Nanobody mutations at a surface of Streptomyces coelicolor single-stranded DNA-binding protein 2

An exposed tryptophan, a proline-bearing loop and strands that mix basic with acidic residues pose a chemical problem: a binder must cover the nonpolar groups while leaving nearby charges paired or solvated. The site lies on the SSB domain of single-stranded DNA-binding protein 2 from Streptomyces coelicolor, and the binder is a nanobody. All structures here are computed, and every effect on binding is a prediction drawn from them, not a measurement.

Target sequence: MAGETVITVVGNLVDDPELRFTPSGAAVAKFRVASTPRTFDRQTNEWKDGESLFLTCSVWRQAAENVAESLQRGMRVIVQGRLKQRSYEDREGVKRTVYELDVDEVGASL

Starting nanobody: EVQLVESGGRLVRTGGSLRLSCAASGLTYSNYADSWFRQAPGKEREVVADIIGSAGEIWHADFVKGRFTISRDNAKNTVYLQMNSLKPEDTAVYYCARANALWPDEGVHWGQGTQVTVSS

Structure prediction before any mutation:
């Protein structure tokens, strides 16, 4: 679709991927990626970690099964996909907005 | 709340064509899987086709390959099943289903079904 926001994120898996299946038998894997930028600190002359970005990702079909079989907590990955926004109301009636990545490509960063 | 309503099922002759529609309502856009299932009298419900994720990856069961085509119109929030070269064995109630990527086994929504009858 035109106007989709495509991003590439490099980071580390926060947890092991979770593999599930739809009633039709389509596989989907969910995982979270933490991406931590580094900035140069001129006062200490050293690189420092900035604030982390946490992104919930999902990937479908064969890639989902491959992710579940091959990736685990702590591994460094490259993920590319379409960024989607979702809104819901929590148990207290508060409206929440979350972002998720609908993954096209994912691989270990070696 | 998501509601799915199928339409377009009717009596057609062998070799005919038919398009089924599945209109979804009450949705916040999300990463999901849309599917068509069918159930013939005395048989188990079986999957016919999927269209998956925002990229719309398509899969068709072998028994309908080359004859049926699943498609999706996001602007109308509607899923279609184009059925060509229909055979009497395609006679069934056709159902659509939608599953969310994050909760694919808990948040599944089903339509009520639409009857397709293919005469000899």
């Amino acid at each position: 679709m035109a106007g989709e926001t495509v991003i590439t994120v490099v980071g580390n898996l926060v947890d092991d991927p979770e593999l599930r299946f739809t009633p039709s038998g389509a596989a989907v894997a969910k995982f979270r990626v933490a991406s931590t930028p580094r900035t140069f600190d001129r006062q200490t002359n050293e690189w420092k970690d900035g604030e982390s970005l946490f992104l919930t990702c999902s990937v479908w079909r064969q890639a989902a099964e491959n992710v579940a079989e091959s990736l685990q907590r702590g591994m460094r990955v490259i993920v590319q996909g379409r960024l989607k926004q979702r809104s819901y109301e929590d148990r207290e009636g508060v409206k929440r907005t979350v972002y998720e990545l609908d993954v096209d490509e994912v691989g270990a960063s070696l | 709340e998501v509601q799915l309503v199928e339409s377009g099922g009717r009596l057609v002759r062998t070799g005919g064509s038919l398009r089924l529609s599945c209109a979804a309502s009450g949705l916040t856009y999300s990463n999901y899987a849309d599917s068509w299932f069918r159930q013939a009298p005395g048989k188990e419900r079986e999957v016919v086709a999927d269209i998956i994720g925002s990229a719309g990856e398509i899969w068709h069961a072998d028994f309908v390959k080359g004859r049926f085509t699943i498609s999706r119109d996001n602007a109308k929030n509607t899923v279609y099943l184009q059925m060509n070269s229909l055979k009497p064995e395609d006679t069934a109630v056709y159902y659509c289903a939608r599953a969310n990527a994050l909760w694919p086994d808990e948040g599944v929504h089903w339509g009520q079904g639409t009857q397709v009858t293919v005469s000899s």

Numbering is sequential along each chain and follows no antibody scheme. Initially, nanobody A33, I52 and A101 lie against target W60, while framework residues F37, V47 and W110 cover the target loop at P23 and S24. Each step mutates the best nanobody so far, called the reference, and is compared with it.

Step 1. Y29->F + N31->S, both in CDR1, is predicted to be harmful. In the reference, N31 hydrogen-bonds to target S58 and W60 and rests against target D102, whereas Y29 only grazes target K84 and Q85. The variant cannot be placed reliably, so its contacts are unknown. Serine may be too short to fill the role of asparagine. Neither mutation is kept.

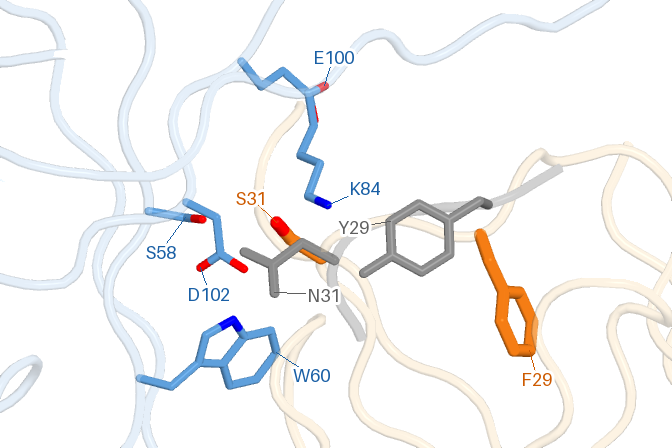
N31->S and Y29->F, with old side chains in gray, new ones in orange, and target S58, W60, K84, E100 and D102 in blue. Each close-up shows one of several predicted models, with close polar atoms joined by dashes; the description keeps to bonds found in a majority of the models.

Step 2. With L102->D + D105->E in CDR3, predicted affinity is lower, and the reference stands. Nanobody L102 lies against target K30 and E100, while D105 has no lasting contact. Modelling yields no dependable complex for the variant. A plausible cost is the exchange of a nonpolar side chain for a carboxylate beside the acidic target E100.

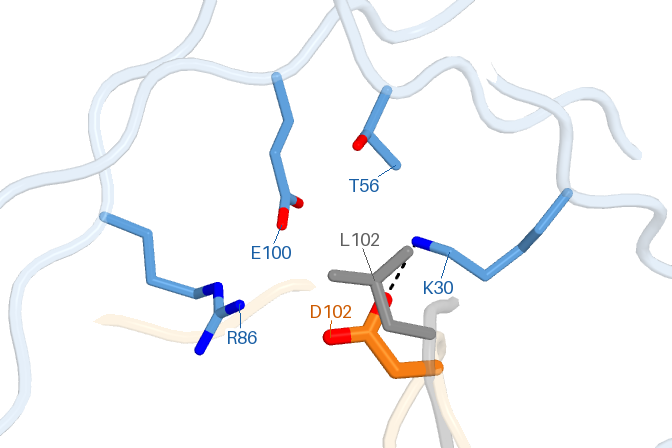
L102->D, shown with target K30, T56, R86 and E100.

Step 3. A33->K + L102->A is predicted to be very harmful and is discarded. A33 in CDR1 sits against target W60, where a long, charged lysine probably lacks room. Shortening L102 would also remove surface that meets target K30 and E100. The variant's binding geometry is uncertain, and the two effects cannot be separated.

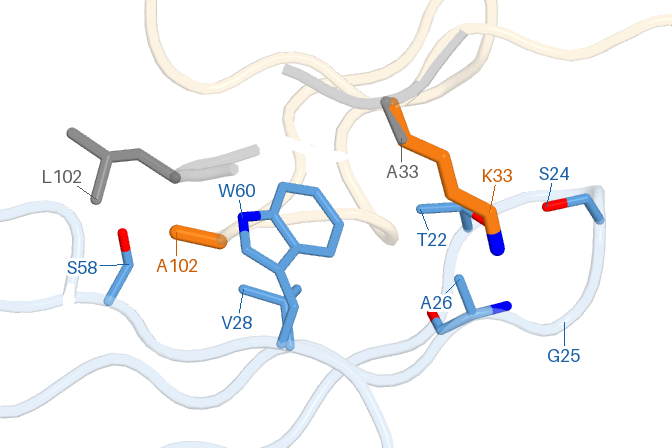
L102->A and A33->K, with the variant laid onto the earlier design's pose, near target T22, S24, V28, S58 and W60.

Step 4. Y29->F + V108->P leaves predicted affinity about the same. F29 settles against target R86, and P108 in CDR3 meets target P23 as valine does. Elsewhere, nanobody S54 loses a backbone hydrogen bond to target D102. The apparent tolerance of F29 points to N31->S as the likelier problem in step 1. The starting design remains the reference.

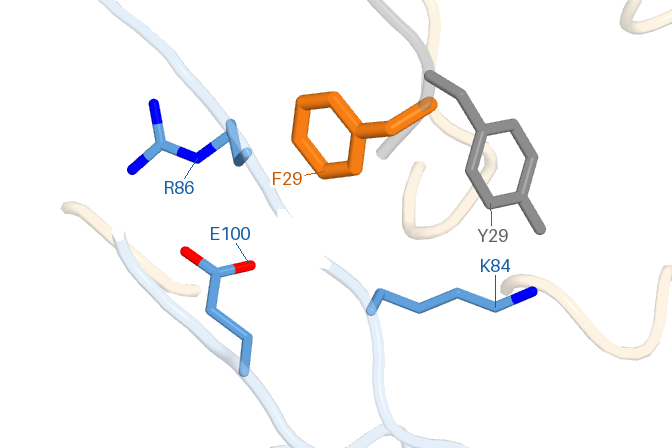
Y29->F beside target K84, R86 and E100.

Step 5. With N31->T + W59->F, the modelled interface improves, and this variant becomes the reference. T31 keeps the hydrogen bond to target S58 and the contact with target D102, but not the bond to W60. In CDR2, F59 lies against target R61, which tryptophan only brushes. Better fit at either position may outweigh the polar contacts lost elsewhere: hydrogen bonds from nanobody S35 and S54 to target S24 and R82, respectively, and the salt bridge from nanobody D50 to target R61.

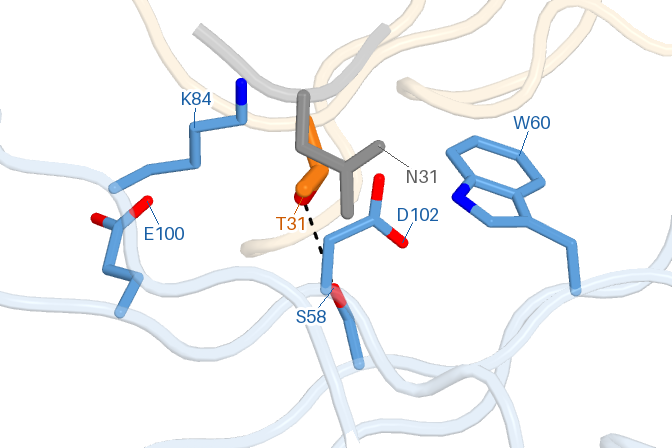
N31->T among target S58, W60, K84, E100 and D102.

Step 6. After G53->N + P104->F, the modelled interface deteriorates, so both are dropped. F104 in CDR3 reaches target R20 and V28, and nanobody D50 regains its salt bridge. In CDR2, however, N53 has no stable contact, S54 loses its hydrogen bonds to target D102, and F59 leaves target R61. Glycine may permit a loop shape that asparagine disturbs.

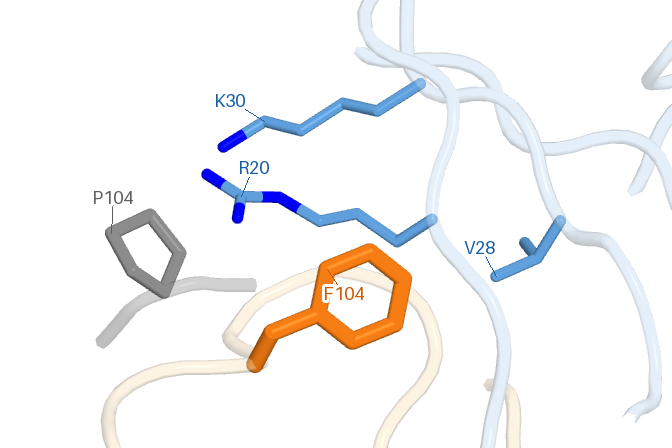
P104->F with target R20, V28 and K30.

Step 7. For Y29->F + S54->A, predicted affinity is much lower, and the reference is retained. S54 makes backbone hydrogen bonds with target R82 and D102, and its hydroxyl also bonds to that aspartate. No reliable arrangement emerges for the variant. Because F29 appears tolerated in step 4, loss of the serine hydroxyl is the more likely cause.

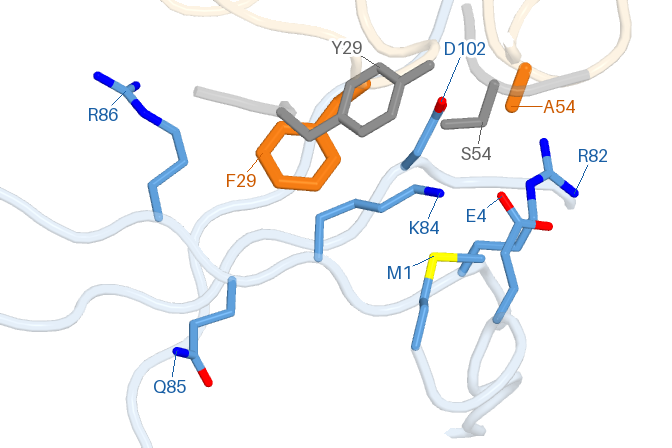
S54->A and Y29->F, with target residues including R82, K84, Q85, R86 and D102.

Step 8. Y32->V + A55->G is predicted to be harmful and is not carried forward. Before and after, nanobody position 32 only skims target W60, and position 55 only skims target R82 and D102, so their direct contacts do not explain the result. Nanobody Y29 and S54 gain contacts, but W103 loses its hold on target R20, which suggests an indirect effect on CDR3.

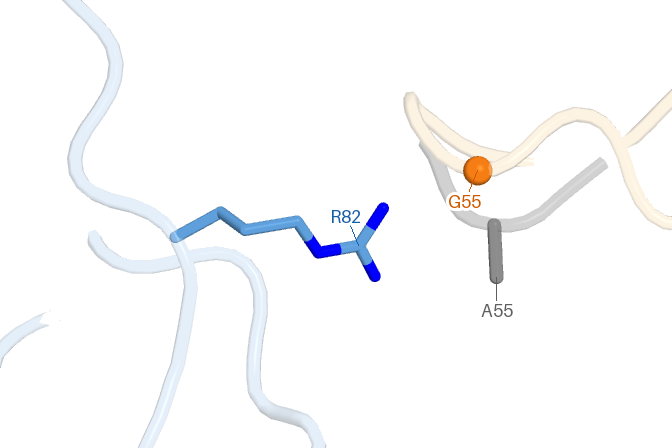
A55->G next to target R82.

Step 9. S54->T + F59->I is predicted to be harmless but brings no clear gain, leaving the reference unchanged. T54 preserves backbone and side-chain hydrogen bonding to target D102 and trades the backbone bond with target R82 for packing. I59 meets target R61 much as phenylalanine does. A small hydroxyl-bearing residue thus seems to suit position 54, and position 59 may not need a ring.

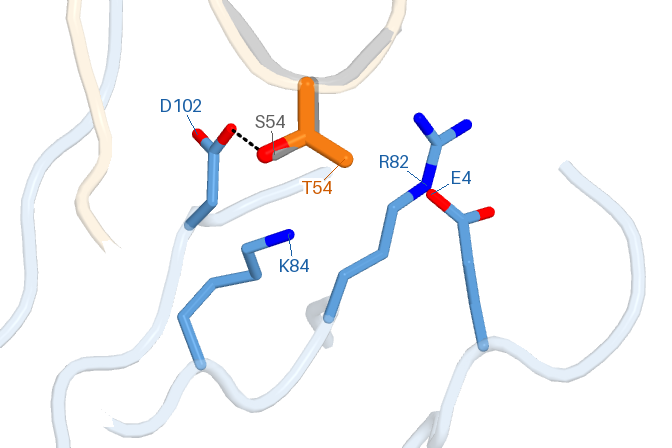
S54->T amid target E4, R82, K84 and D102.

Step 10. S30->G + N100->F is predicted to be helpful, and both mutations enter the reference. G30 in CDR1 gives up serine's contact with target R86 and lies loosely by target K84, Q85 and E100. F100 in CDR3 just reaches target R20, where asparagine has no steady partner. Meanwhile, nanobody T31 gains packing against target W60 and a backbone hydrogen bond to target E100. Glycine's flexibility may let CDR1 seat more closely, although neither mutation is tested alone.

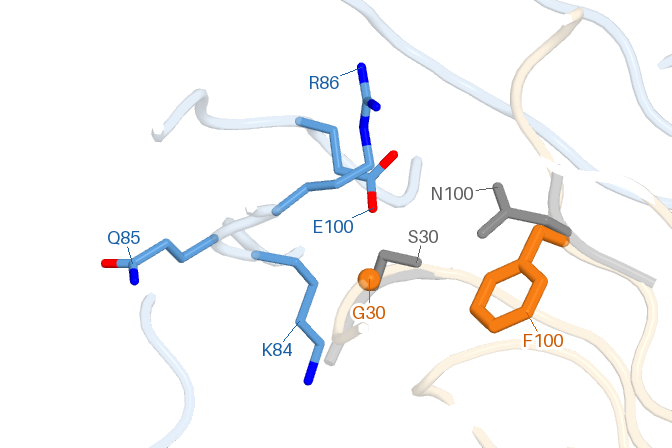
S30->G and N100->F, shown with target K84, Q85, R86 and E100.

Step 11. With S54->F + F59->S, predicted affinity is lower, and the pair is set aside. F54 spreads over target M1, E4, R82 and K84 and keeps the backbone bond to target D102, but has no hydroxyl for that carboxylate. S59 hardly reaches target R61, which now forms salt bridges with nanobody D50 and E57. The added contacts apparently do not offset what is lost at positions 54 and 59.

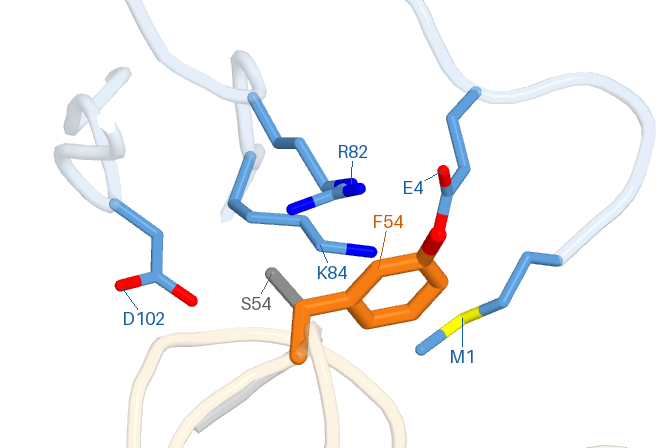
S54->F with target M1, E4, R82, K84 and D102.

Step 12. On introducing I52->R + W103->Y, the modelled interface deteriorates sharply, and the reference stays. I52 spans target W60 and R61, whereas R52 touches target A26 and W60, and nanobody F59 also loses R61. Y103 leaves target R20 for contact with target K30 and a backbone hydrogen bond to target R86. Positive charge near R61, loss of the broad indole, or both could be responsible.

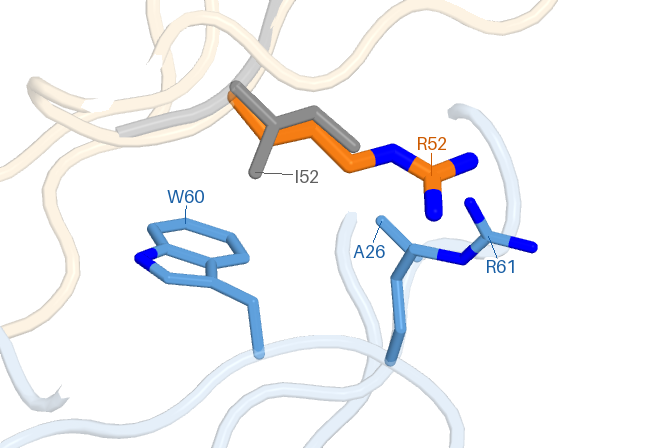
I52->R near target A26, W60 and R61.

Step 13. G30->D + A101->S is predicted to be strongly harmful, and neither is retained. In the reference, A101 touches target W60 and makes a backbone hydrogen bond with target R20. The variant has no trustworthy placement. Aspartate may restrict CDR1 or be repelled by target E100, while serine would add a polar group to a nonpolar contact.

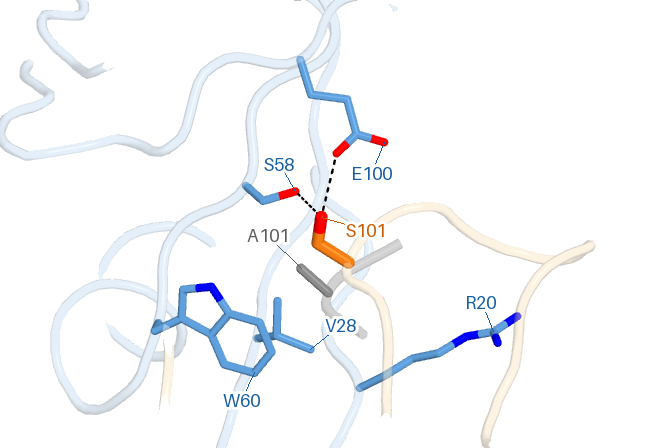
A101->S among target R20, V28, S58, W60 and E100.

Step 14. With Y32->L + S54->T, predicted affinity is far lower, and the reference holds. T54 makes the same contacts as in step 9, where it appears tolerated, so suspicion falls on L32. Like tyrosine, leucine has only marginal contact with target W60, yet nanobody W103 parts from target R20, as in step 8. Y32 may therefore support the shape of CDR3.

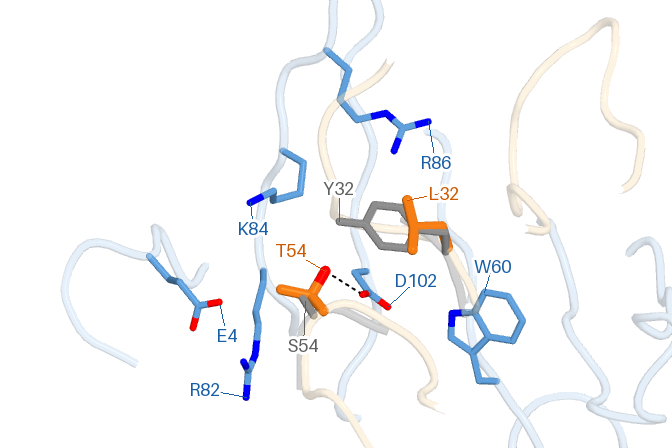
S54->T and Y32->L, with target residues including W60, R82, R86 and D102.

Step 15. For Y29->S + E106->Q, predicted affinity is higher, making this variant the reference. S29 hydrogen-bonds to the backbone of target Q85, replacing tyrosine's glancing contacts. In CDR3, Q106 rests against target R86 without glutamate's salt bridge, and nanobody S54 gains packing against target R82. The new hydrogen bond may contribute, and the salt bridge seems dispensable here, but each mutation's share is unresolved.

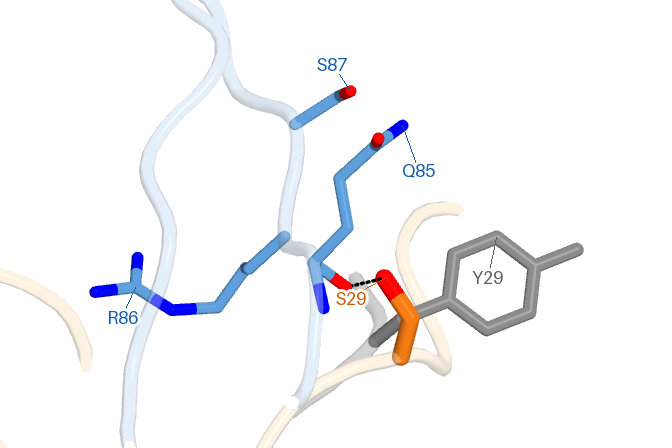
Y29->S beside target Q85, R86 and S87.

Step 16. With A101->L + W103->D, the modelled interface deteriorates greatly, and the variant is discarded. L101 meets target F21, T22 and V28 instead of W60. D103 forms a salt bridge with target R86 but gives up tryptophan's coverage of target E18, R20 and V28. Nanobody T31 and S54 also lose backbone bonds to target E100 and R82, respectively, suggesting that the disturbance spreads beyond CDR3.

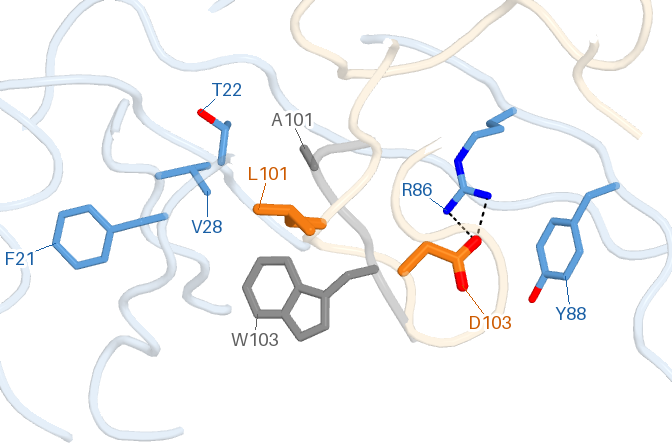
A101->L and W103->D, with the old binder laid onto the new pose, near target F21, T22, V28, R86 and Y88.

The best design overall is that of step 15, carrying Y29->S + S30->G + N31->T + W59->F + N100->F + E106->Q. Its predicted affinity is much higher than that of the starting nanobody, and its interface is modelled with moderate confidence.

Final nanobody: EVQLVESGGRLVRTGGSLRLSCAASGLTSGTYADSWFRQAPGKEREVVADIIGSAGEIFHADFVKGRFTISRDNAKNTVYLQMNSLKPEDTAVYYCARAFALWPDQGVHWGQGTQVTVSS

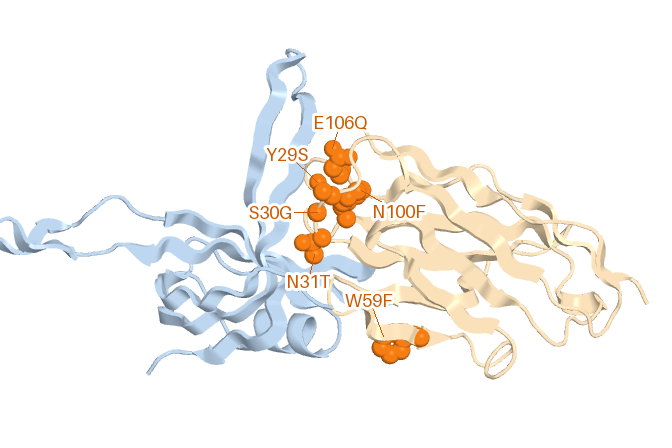
The whole final complex, with the target in pale blue, the nanobody in pale orange and side chains that differ from the start as orange spheres.

For this target, the predictions favor compact side chains around W60, supplied by nanobody T31, A33, I52 and A101, with a nonpolar residue at 59 against target R61. Along the charged strands they favor small hydrogen-bonding residues: serine at 29 for the backbone of target Q85, threonine at 31 for target E100, and serine, or possibly threonine, at 54 for target D102. G30, F100 and Q106 accompany predicted gains, though none is isolated. Broader coverage comes from nanobody L102 on target K30, T56 and E100, from W103 on target E18, R20 and V28, and from nanobody F37, V47, V108 and W110 around target P23 and S24.

Since all mutations come in pairs, what to avoid is inferred. The predictions disfavor bulky or charged replacements around target W60, loss of the hydroxyl at nanobody position 54, and smaller or acidic residues at 102 and 103. They also favor leaving nanobody Y32 and G53 in place, as these may shape the loops despite having little contact with the target.